# Design review: a minibinder for the DUF4296 domain-containing protein from Rhodocytophaga

Target, the DUF4296 domain-containing protein from Rhodocytophaga: MKKIVIISFLFLLSCGEPDNKPEGLLSKEQMINILTDIHIAEAKANRSQLRSYDSIQVYYKSLEKDVFKKYKVDTTVYKQSYTYYLEHMEVMDEIYTAVVDTLNMREGFSRIE

Starting minibinder: MSELQRKIKKLMTADPEEFYDEAEELIDYLEENGMEEEASELREKLEELRKNGGSFPIAQERFKSGVLMAVIAAKSQ

The two are predicted to dock like this:
């Protein structure tokens, strides 16, 4: 009963909202892969022993560039897709759940903790 | 779009100069709406970030990721 009411409520909201789907919206799988590698790059940059946040930021930007090159994705399209999925949190939930699972497995193996 | 979703979106898309204001607004919202434990944890992390990370985007992005993971964990039980 409550589940049916919730579903109906979400359906009504979807019918009323503007659709700002970006051109070339990245798929759920693409977002999972890119976000996973972005978070790994962030961790790598933060664990570097560079002496300043300026140096860490420069290093991170180079790693970030390599991620988008690897997946052959325009950063503008990625940012538009990210913003779109922020407006569709059920999909974003699935994306980030998969990202978190992947990161936890890699982090645990990497640190042996 | 719910008010929580709106505040999350504002935080995730904030410029570095606006980031701390948007983060405080989200945390205040969480406190006012029954997510006091999550709000307390995020406020503690935000204070550490303000002290150590300043306006560096990479430091702020880690906080943003933590917010999404916390909200997802709370919802996807």
């Amino acid at each position: 009963m409550k589940k049916i009411v919730i579903i109906s409520f979400l359906f009504l909201l979807s019918c009323g909202e503007p659709d700002n789907k970006p051109e070339g919206l990245l798929s759920k799988e693409q977002m999972i892969n890119i976000l996973t590698d972005i978070h790994i790059a962030e961790a790598k940059a933060n664990r570097s022993q560079l002496r300043s946040y300026d140096s860490i930021q420069v290093y991170y930007k180079s790693l970030e560039k390599d991620v988008f090159k690897k997946y052959k994705v325009d950063t503008t399209v990625y940012k538009q897709s990210y913003t779109y999925y922020l407006e569709h949190m059920e999909v974003m939930d699935e994306i980030y759940t998969a990202v978190v699972d992947t990161l936890n497995m890699r982090e645990g193996f990497s640190r042996i903790e | 779009m719910s008010e929580l979703q709106r505040k999350i979106k504002k935080l995730m898309t904030a410029d570095p100069e606006e980031f701390y204001d948007e983060a405080e607004e989200l945390i205040d919202y969480l406190e006012e709406n029954g997510m006091e434990e999550e709000a307390s944890e995020l406020r503690e992390k935000l204070e550490e970030l303000r002290k150590n990370g300043g306006s560096f985007p990479i430091a702020q992005e880690r906080f943003k990721s933590g917010v999404l993971m916390a909200v997802i964990a709370a919802k996807s039980q």

Every structure and every effect on binding described here is a prediction model's presumably reasonable guess, and none has been measured.

## Binder helices 1 and 4

The first variant makes the swap Ile72→Arg in binder helix 4, where the isoleucine rests against the target's Asp93 and Tyr96. The swap is expected to reduce affinity, and the starting design remains the current lead. The model cannot place the variant reliably, so its contacts are unknown. An arginine beside an aspartate might seem a natural match, but this position probably needs compact, nonpolar bulk against the tyrosine ring.

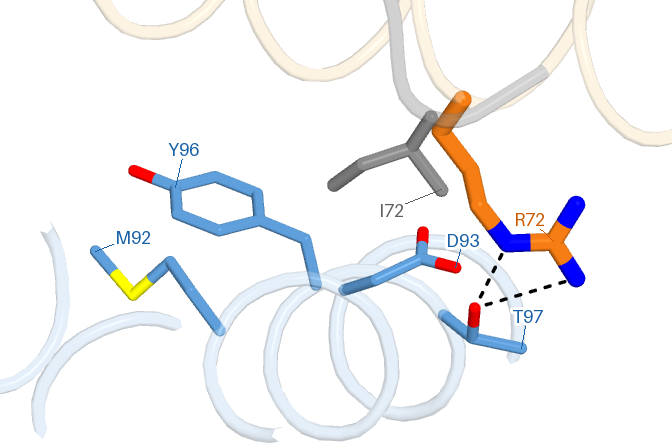
Ile72→Arg near the target's Met92, Asp93, Tyr96 and Thr97, with the old side chain in gray, the new one in orange and target residues in blue. Each close-up shows one of several predicted models, with close polar atoms joined by dashes; the discussion ignores those that don't recur across predictions.

Ile8→Ala shortens a residue in binder helix 1 that makes no consistent contact with the target. This variant comes out behind in the prediction and has no dependable binding pose. Lost contacts do not explain the result, though the isoleucine may support the binder's own fold.

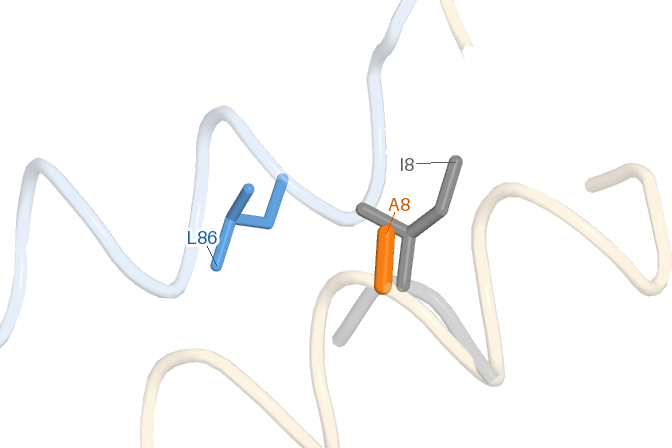
Ile8→Ala near the target's Leu86, with the variant laid onto the earlier design's pose.

Ser65→Gly and Leu68→Ala come together in helix 4. The serine donates or accepts a hydrogen bond with the target's His39, and the leucine lies against the target's Tyr96. The pair ranks lower, and its placement on the target is uncertain. Glycine gives up the hydroxyl and tends to loosen a helix, while alanine offers little surface to an aromatic ring. Either change could be responsible.

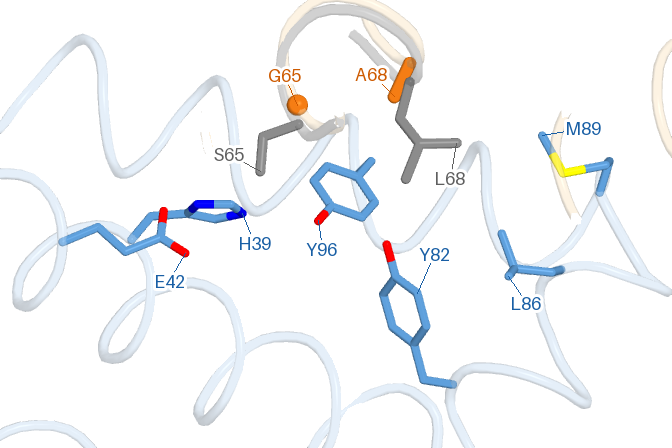
Ser65→Gly and Leu68→Ala laid onto the earlier pose, with the target's His39, Glu42, Tyr82, Leu86, Met89 and Tyr96.

Another variant combines Ile58→Ser with Met69→Ala. Ile58, near the start of helix 4, nestles among the target's Tyr53, Ile56, Gln57 and Tyr60, and its backbone hydrogen-bonds to that glutamine. Met69 covers the target's Tyr96 and Val100. Predicted affinity falls, and no trustworthy pose emerges. Both swaps remove hydrophobic surface, a plausible cause, but their shares cannot be separated.

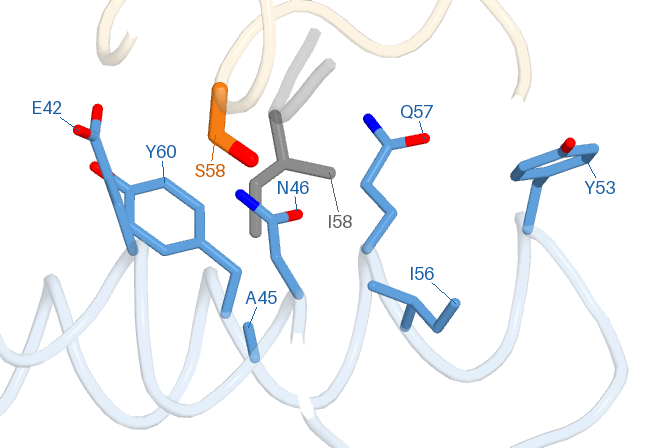
Ile58→Ser among the target's Glu42, Ala45, Asn46, Tyr53, Ile56, Gln57 and Tyr60.

Lys9→Ala alters a helix 1 residue that lies along the target's Leu86 and Glu87 and forms a salt bridge with the glutamate. The prediction puts this variant behind the current lead, without settling on a pose. Lysine supplies both a hydrocarbon stem for packing and a charged tip, and alanine is probably too short to replace either.

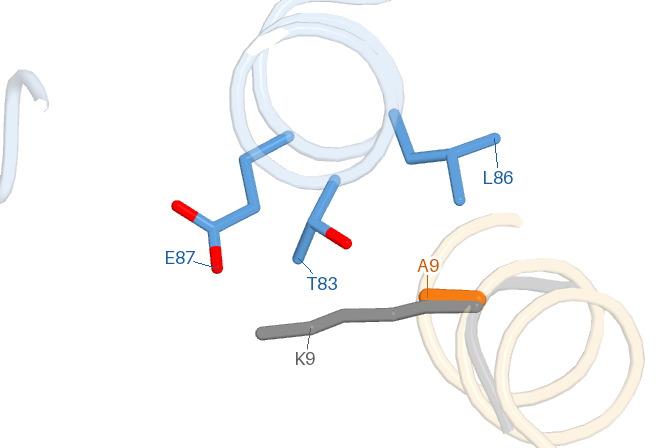
Lys9→Ala laid onto the earlier pose, with the target's Thr83, Leu86 and Glu87.

## Around the target's Gln57 and Tyr60, and the Leu86 patch

Glu41→Lys reverses a charge in binder helix 3 that has no regular partner on the target. It comes with Ile58→Leu, at the position touching the target's Tyr53, Ile56, Gln57 and Tyr60. The variant ranks about level with the starting design, which stays the current lead. Its pose is too uncertain to read, and the two swaps could be individually neutral or could offset each other.

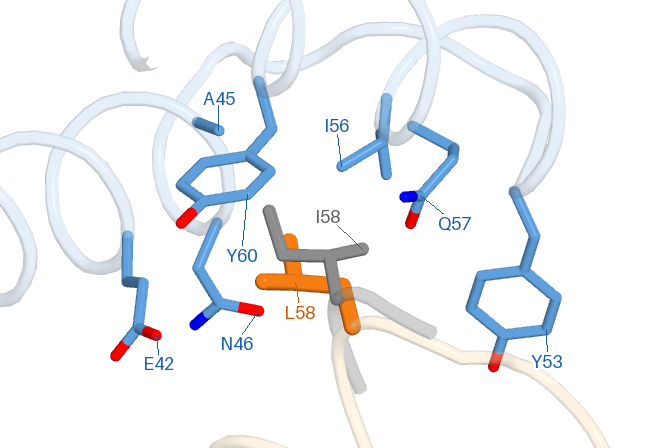
Ile58→Leu with the target's Glu42, Ala45, Asn46, Tyr53, Ile56, Gln57 and Tyr60.

Ile58→Leu is then paired with Ser65→Thr, which replaces the binder serine hydrogen-bonded to the target's His39. This combination is expected to enhance affinity and becomes the current lead, carrying both swaps forward. Leu58 lies against the target's Glu42 and Tyr60, and Thr65 packs against His39 in place of the hydrogen bond. Elsewhere, binder Met1, Phe56 and Ala59 lose contact with the target's Glu87, Asp54 and Tyr53, respectively. Leucine's shape and threonine's extra methyl group may allow a closer fit, but this comparison cannot credit either alone.

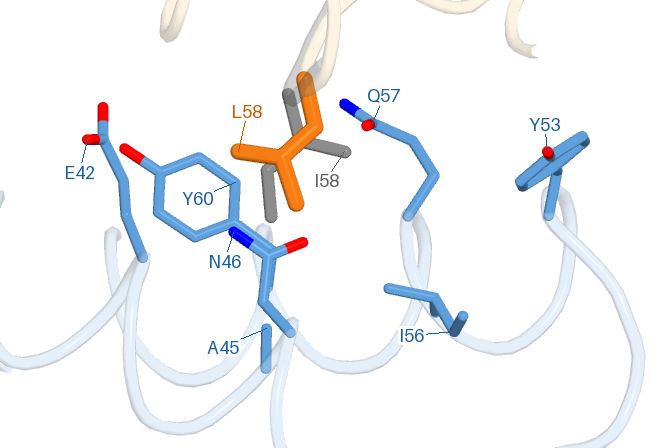
Ile58→Leu, from the variant that includes Ser65→Thr, beside the target's Glu42, Ala45, Asn46, Tyr53, Ile56, Gln57 and Tyr60.

Met12→Val and Pro57→Asn change separate parts of the binder. Met12, in helix 1, reaches the target's Leu86, while Pro57 opens helix 4 and touches the target's Gln57. Together they rank lower, and the model is unsure where the binder sits. Valine has less reach than methionine and asparagine lacks proline's rigidity, so either could contribute.

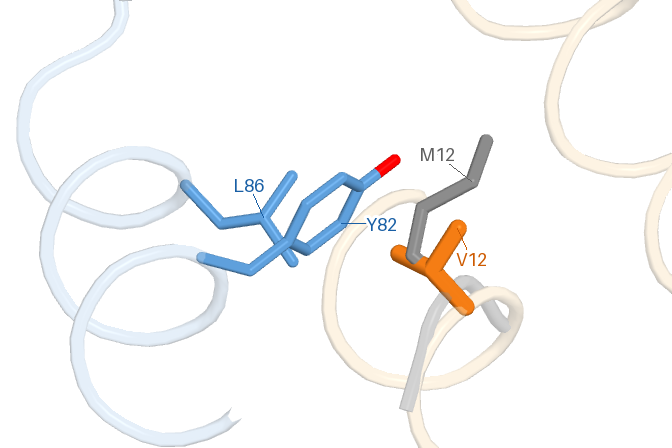
Met12→Val next to the target's Tyr82 and Leu86.

Pro57→Lys changes the same proline on its own, replacing the ring that meets the target's Gln57. The variant comes out far behind in the prediction and yields no reliable pose. Proline suits the first turn of a helix and restricts the backbone, so it may hold the neighboring binder residues in place. That reading also fits the result with asparagine.

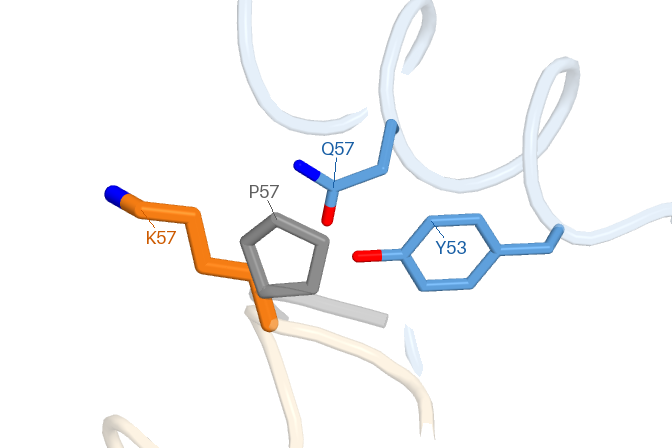
Pro57→Lys near the target's Tyr53 and Gln57.

Leu58→Arg puts a positive charge where the binder's leucine meets the target's Glu42 and Tyr60. A large reduction in affinity is predicted, and the complex cannot be modelled with confidence. The site probably needs nonpolar filling, and the nearby glutamate may not repay the cost of taking a charged group out of water.

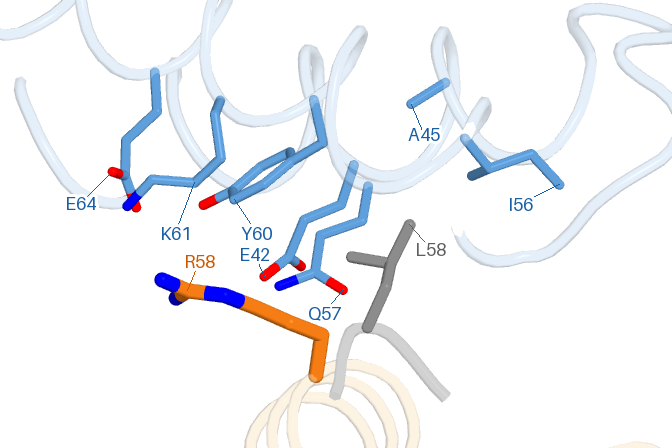
Leu58→Arg with the target's Glu42, Ala45, Ile56, Gln57, Tyr60, Lys61 and Glu64.

## The two ends of binder helix 4

Ser76→Arg lengthens a residue at the C-terminal end of helix 4 that has no steady contact with the target. It ranks higher, and this variant takes over as the current lead. Arg76 forms a salt bridge with the target's Asp93 and a hydrogen bond to its Thr97. The likely benefit is that it reaches polar groups the serine could not. Unlike arginine at binder position 72, it approaches Asp93 without replacing a packing residue.

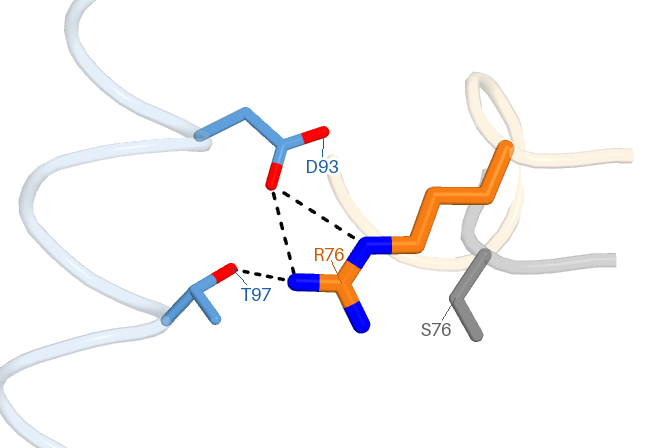
Ser76→Arg with the target's Asp93 and Thr97.

Phe56→Asp sits in the binder loop before helix 4, where the phenyl ring lies against the target's Tyr53, Ile56 and Gln57. This swap is expected to reduce affinity and is not kept. Asp56 touches only Tyr53, and binder Leu58 loses its backbone hydrogen bond to the target's Gln57, although binder Arg62 gains a hydrogen bond to the target's Asn46. A small, charged side chain probably covers this largely nonpolar patch poorly and lets the adjoining backbone shift.

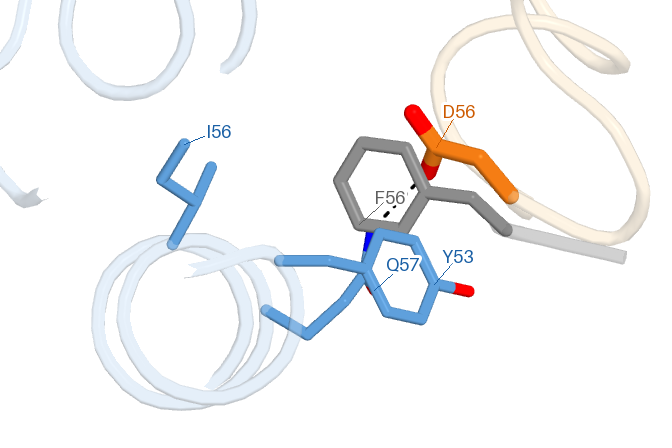
Phe56→Asp beside the target's Tyr53, Ile56 and Gln57.

Lys75→Arg keeps the charge of a helix 4 residue that leans on the target's Met89. The variant comes out ahead in the prediction, and Arg75 joins the current lead. It still packs against Met89 and gains no new partner, so the contacts do not explain the improvement. The broad, flat guanidinium group may simply cover the methionine better.

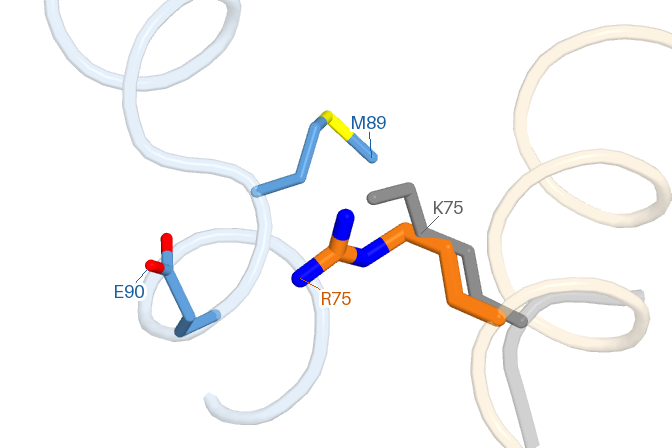
Lys75→Arg near the target's Met89 and Glu90.

## The middle of helix 4 and neighboring helix 1

Arg62→Gln is combined with Val67→Ala. The binder's arginine only grazes the target's Asn46, and the valine has no persistent contact with the target. The pair is expected to enhance affinity, and both swaps pass into the current lead. Gln62 hydrogen-bonds to Asn46, while Ala67 still has no steady partner. Elsewhere, binder Gln5 hydrogen-bonds to the backbone of the target's Glu87 and packs against its Met89, and binder Ile72 picks up the target's Met92. Amide pairing may help, and alanine may steady the helix or let the binder settle differently. Neither swap is tested alone.

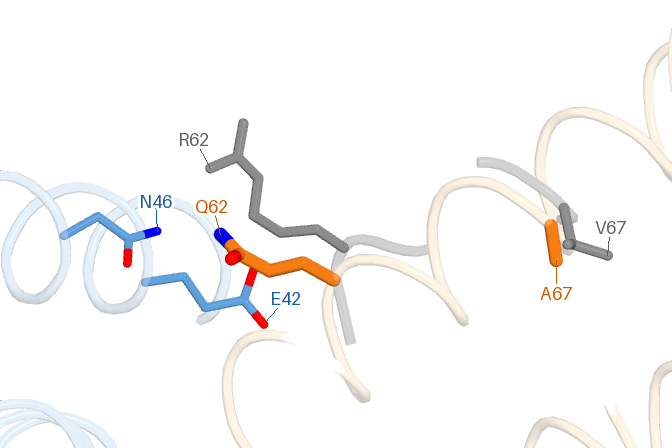
Arg62→Gln and Val67→Ala, with the target's Glu42 and Asn46.

Gln5→Ala and Leu68→Phe are made together. In the current lead, Gln5 touches the target's Met89 and hydrogen-bonds to the Glu87 backbone, while Leu68 fits among the target's Leu86, Met89 and Tyr96. This variant ranks far lower. Ala5 keeps the Met89 contact but cannot make the hydrogen bond. Phe68 meets Met92 and Tyr96, letting go of Leu86 and Met89, and binder Ile72 loses Met92. The larger ring may disturb a close fit, but the missing hydrogen bond could matter too.

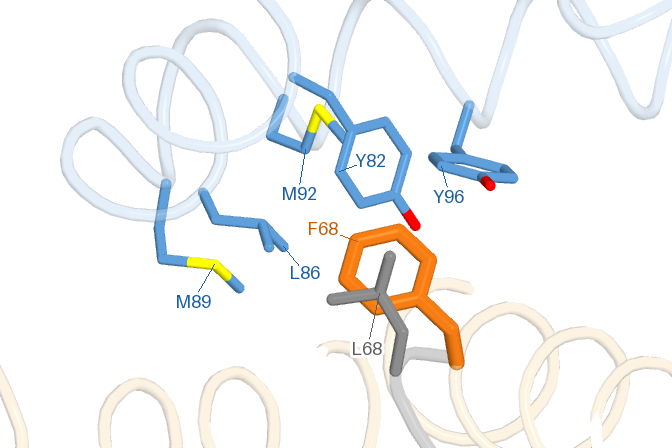
Leu68→Phe among the target's Tyr82, Leu86, Met89, Met92 and Tyr96.

## The junction of binder helices 3 and 4

Leu58→Ile restores the starting residue. The binder's leucine contacts the target's Glu42 and Tyr60, and its backbone hydrogen-bonds to the target's Gln57. The reversal comes out behind in the prediction. Isoleucine keeps all of these contacts, so they offer no explanation. Branching closer to the backbone may make for a poorer fit. This single swap does show that the prediction prefers leucine in the current lead.

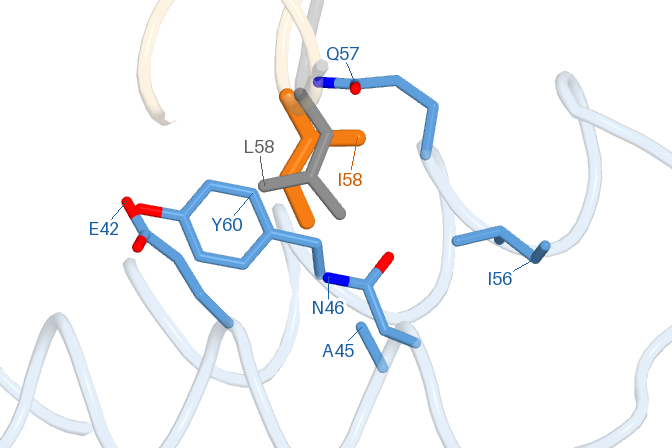
Leu58→Ile with the target's Glu42, Ala45, Asn46, Ile56, Gln57 and Tyr60.

Gly53→Lys adds a side chain in binder helix 3, where the glycine just brushes the target's Tyr53. Predicted affinity is essentially unchanged, and the current lead stands. Lys53 finds no lasting partner, and hydrogen bonds disappear between binder Gln5 and the target's Glu87 backbone and between the binder's Asn52 backbone and the target's Tyr53. The lysine probably faces solvent, and those bonds may contribute little individually.

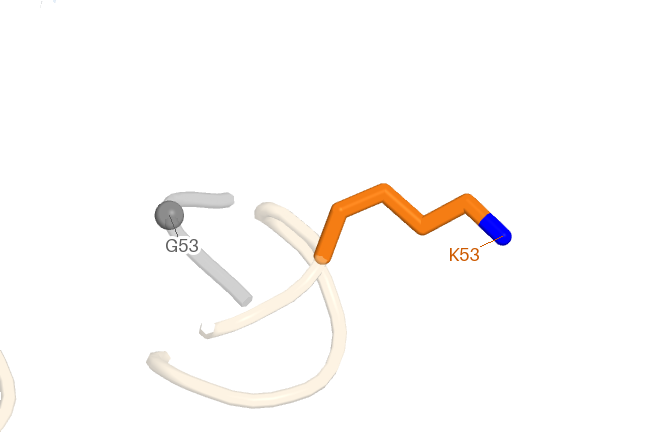
Gly53→Lys, with the old binder laid onto the new pose and no target residue close enough to draw.

Leu58→Gly removes the binder side chain that lies against the target's Glu42 and Tyr60. The variant falls far behind in the prediction. Gly58 holds no steady contact, not even the backbone hydrogen bond to the target's Gln57. Binder Phe56 gains the target's Asn46 and loses Gln57, and binder Asn52 no longer hydrogen-bonds to the target's Tyr53. An empty site and a more flexible backbone probably unsettle the whole junction.

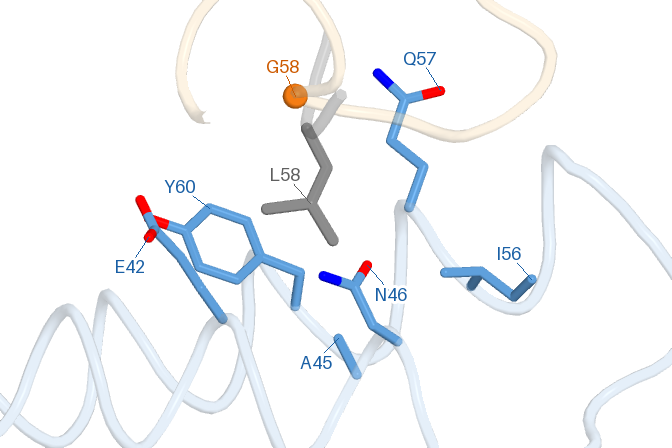
Leu58→Gly beside the target's Glu42, Ala45, Asn46, Ile56, Gln57 and Tyr60.

## What this target wants from a binder

The best design carries Ile58→Leu, Arg62→Gln, Ser65→Thr, Val67→Ala, Lys75→Arg and Ser76→Arg. It ranks far higher than the starting design, and its interface is predicted with confidence.

Best design: MSELQRKIKKLMTADPEEFYDEAEELIDYLEENGMEEEASELREKLEELRKNGGSFPLAQEQFKTGALMAVIAARRQ

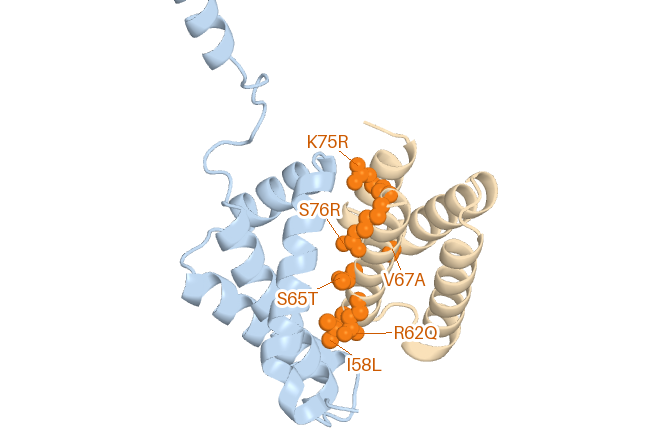
The whole final complex, with the target in pale blue, the binder in pale orange and the side chains that differ from the start as orange spheres.

The predictions favor nonpolar, well-shaped side chains where binder helix 4 begins. Phe56 covers the target's Tyr53, Ile56 and Gln57, Pro57 likely fixes the backbone, and Leu58 fills the site by the target's Glu42 and Tyr60. Leucine is preferred there even over isoleucine, and arginine and glycine are strongly disfavored.

Further along the helix, the favored design sets Gln62 against the target's Asn46 and Thr65 against its His39. Binder Leu68, Met69 and Ile72 cover the target surface around Leu86, Met89, Met92 and Tyr96, where medium-sized hydrophobic residues look the safest choice. Apart from Ile72, the evidence for these positions comes from paired swaps. In helix 1, the predictions support keeping Ile8 and the salt bridge from Lys9 to the target's Glu87, and more tentatively Gln5 and Met12.

Added charge is favored at the edge of the interface, where binder Arg76 reaches the target's Asp93 and Thr97. Next to it, arginine is preferred to lysine at binder position 75, against the target's Met89. The predictions argue against shrinking the packing residues, replacing the proline, or putting charge at binder positions 56, 58 and 72, even when an oppositely charged target residue lies close by.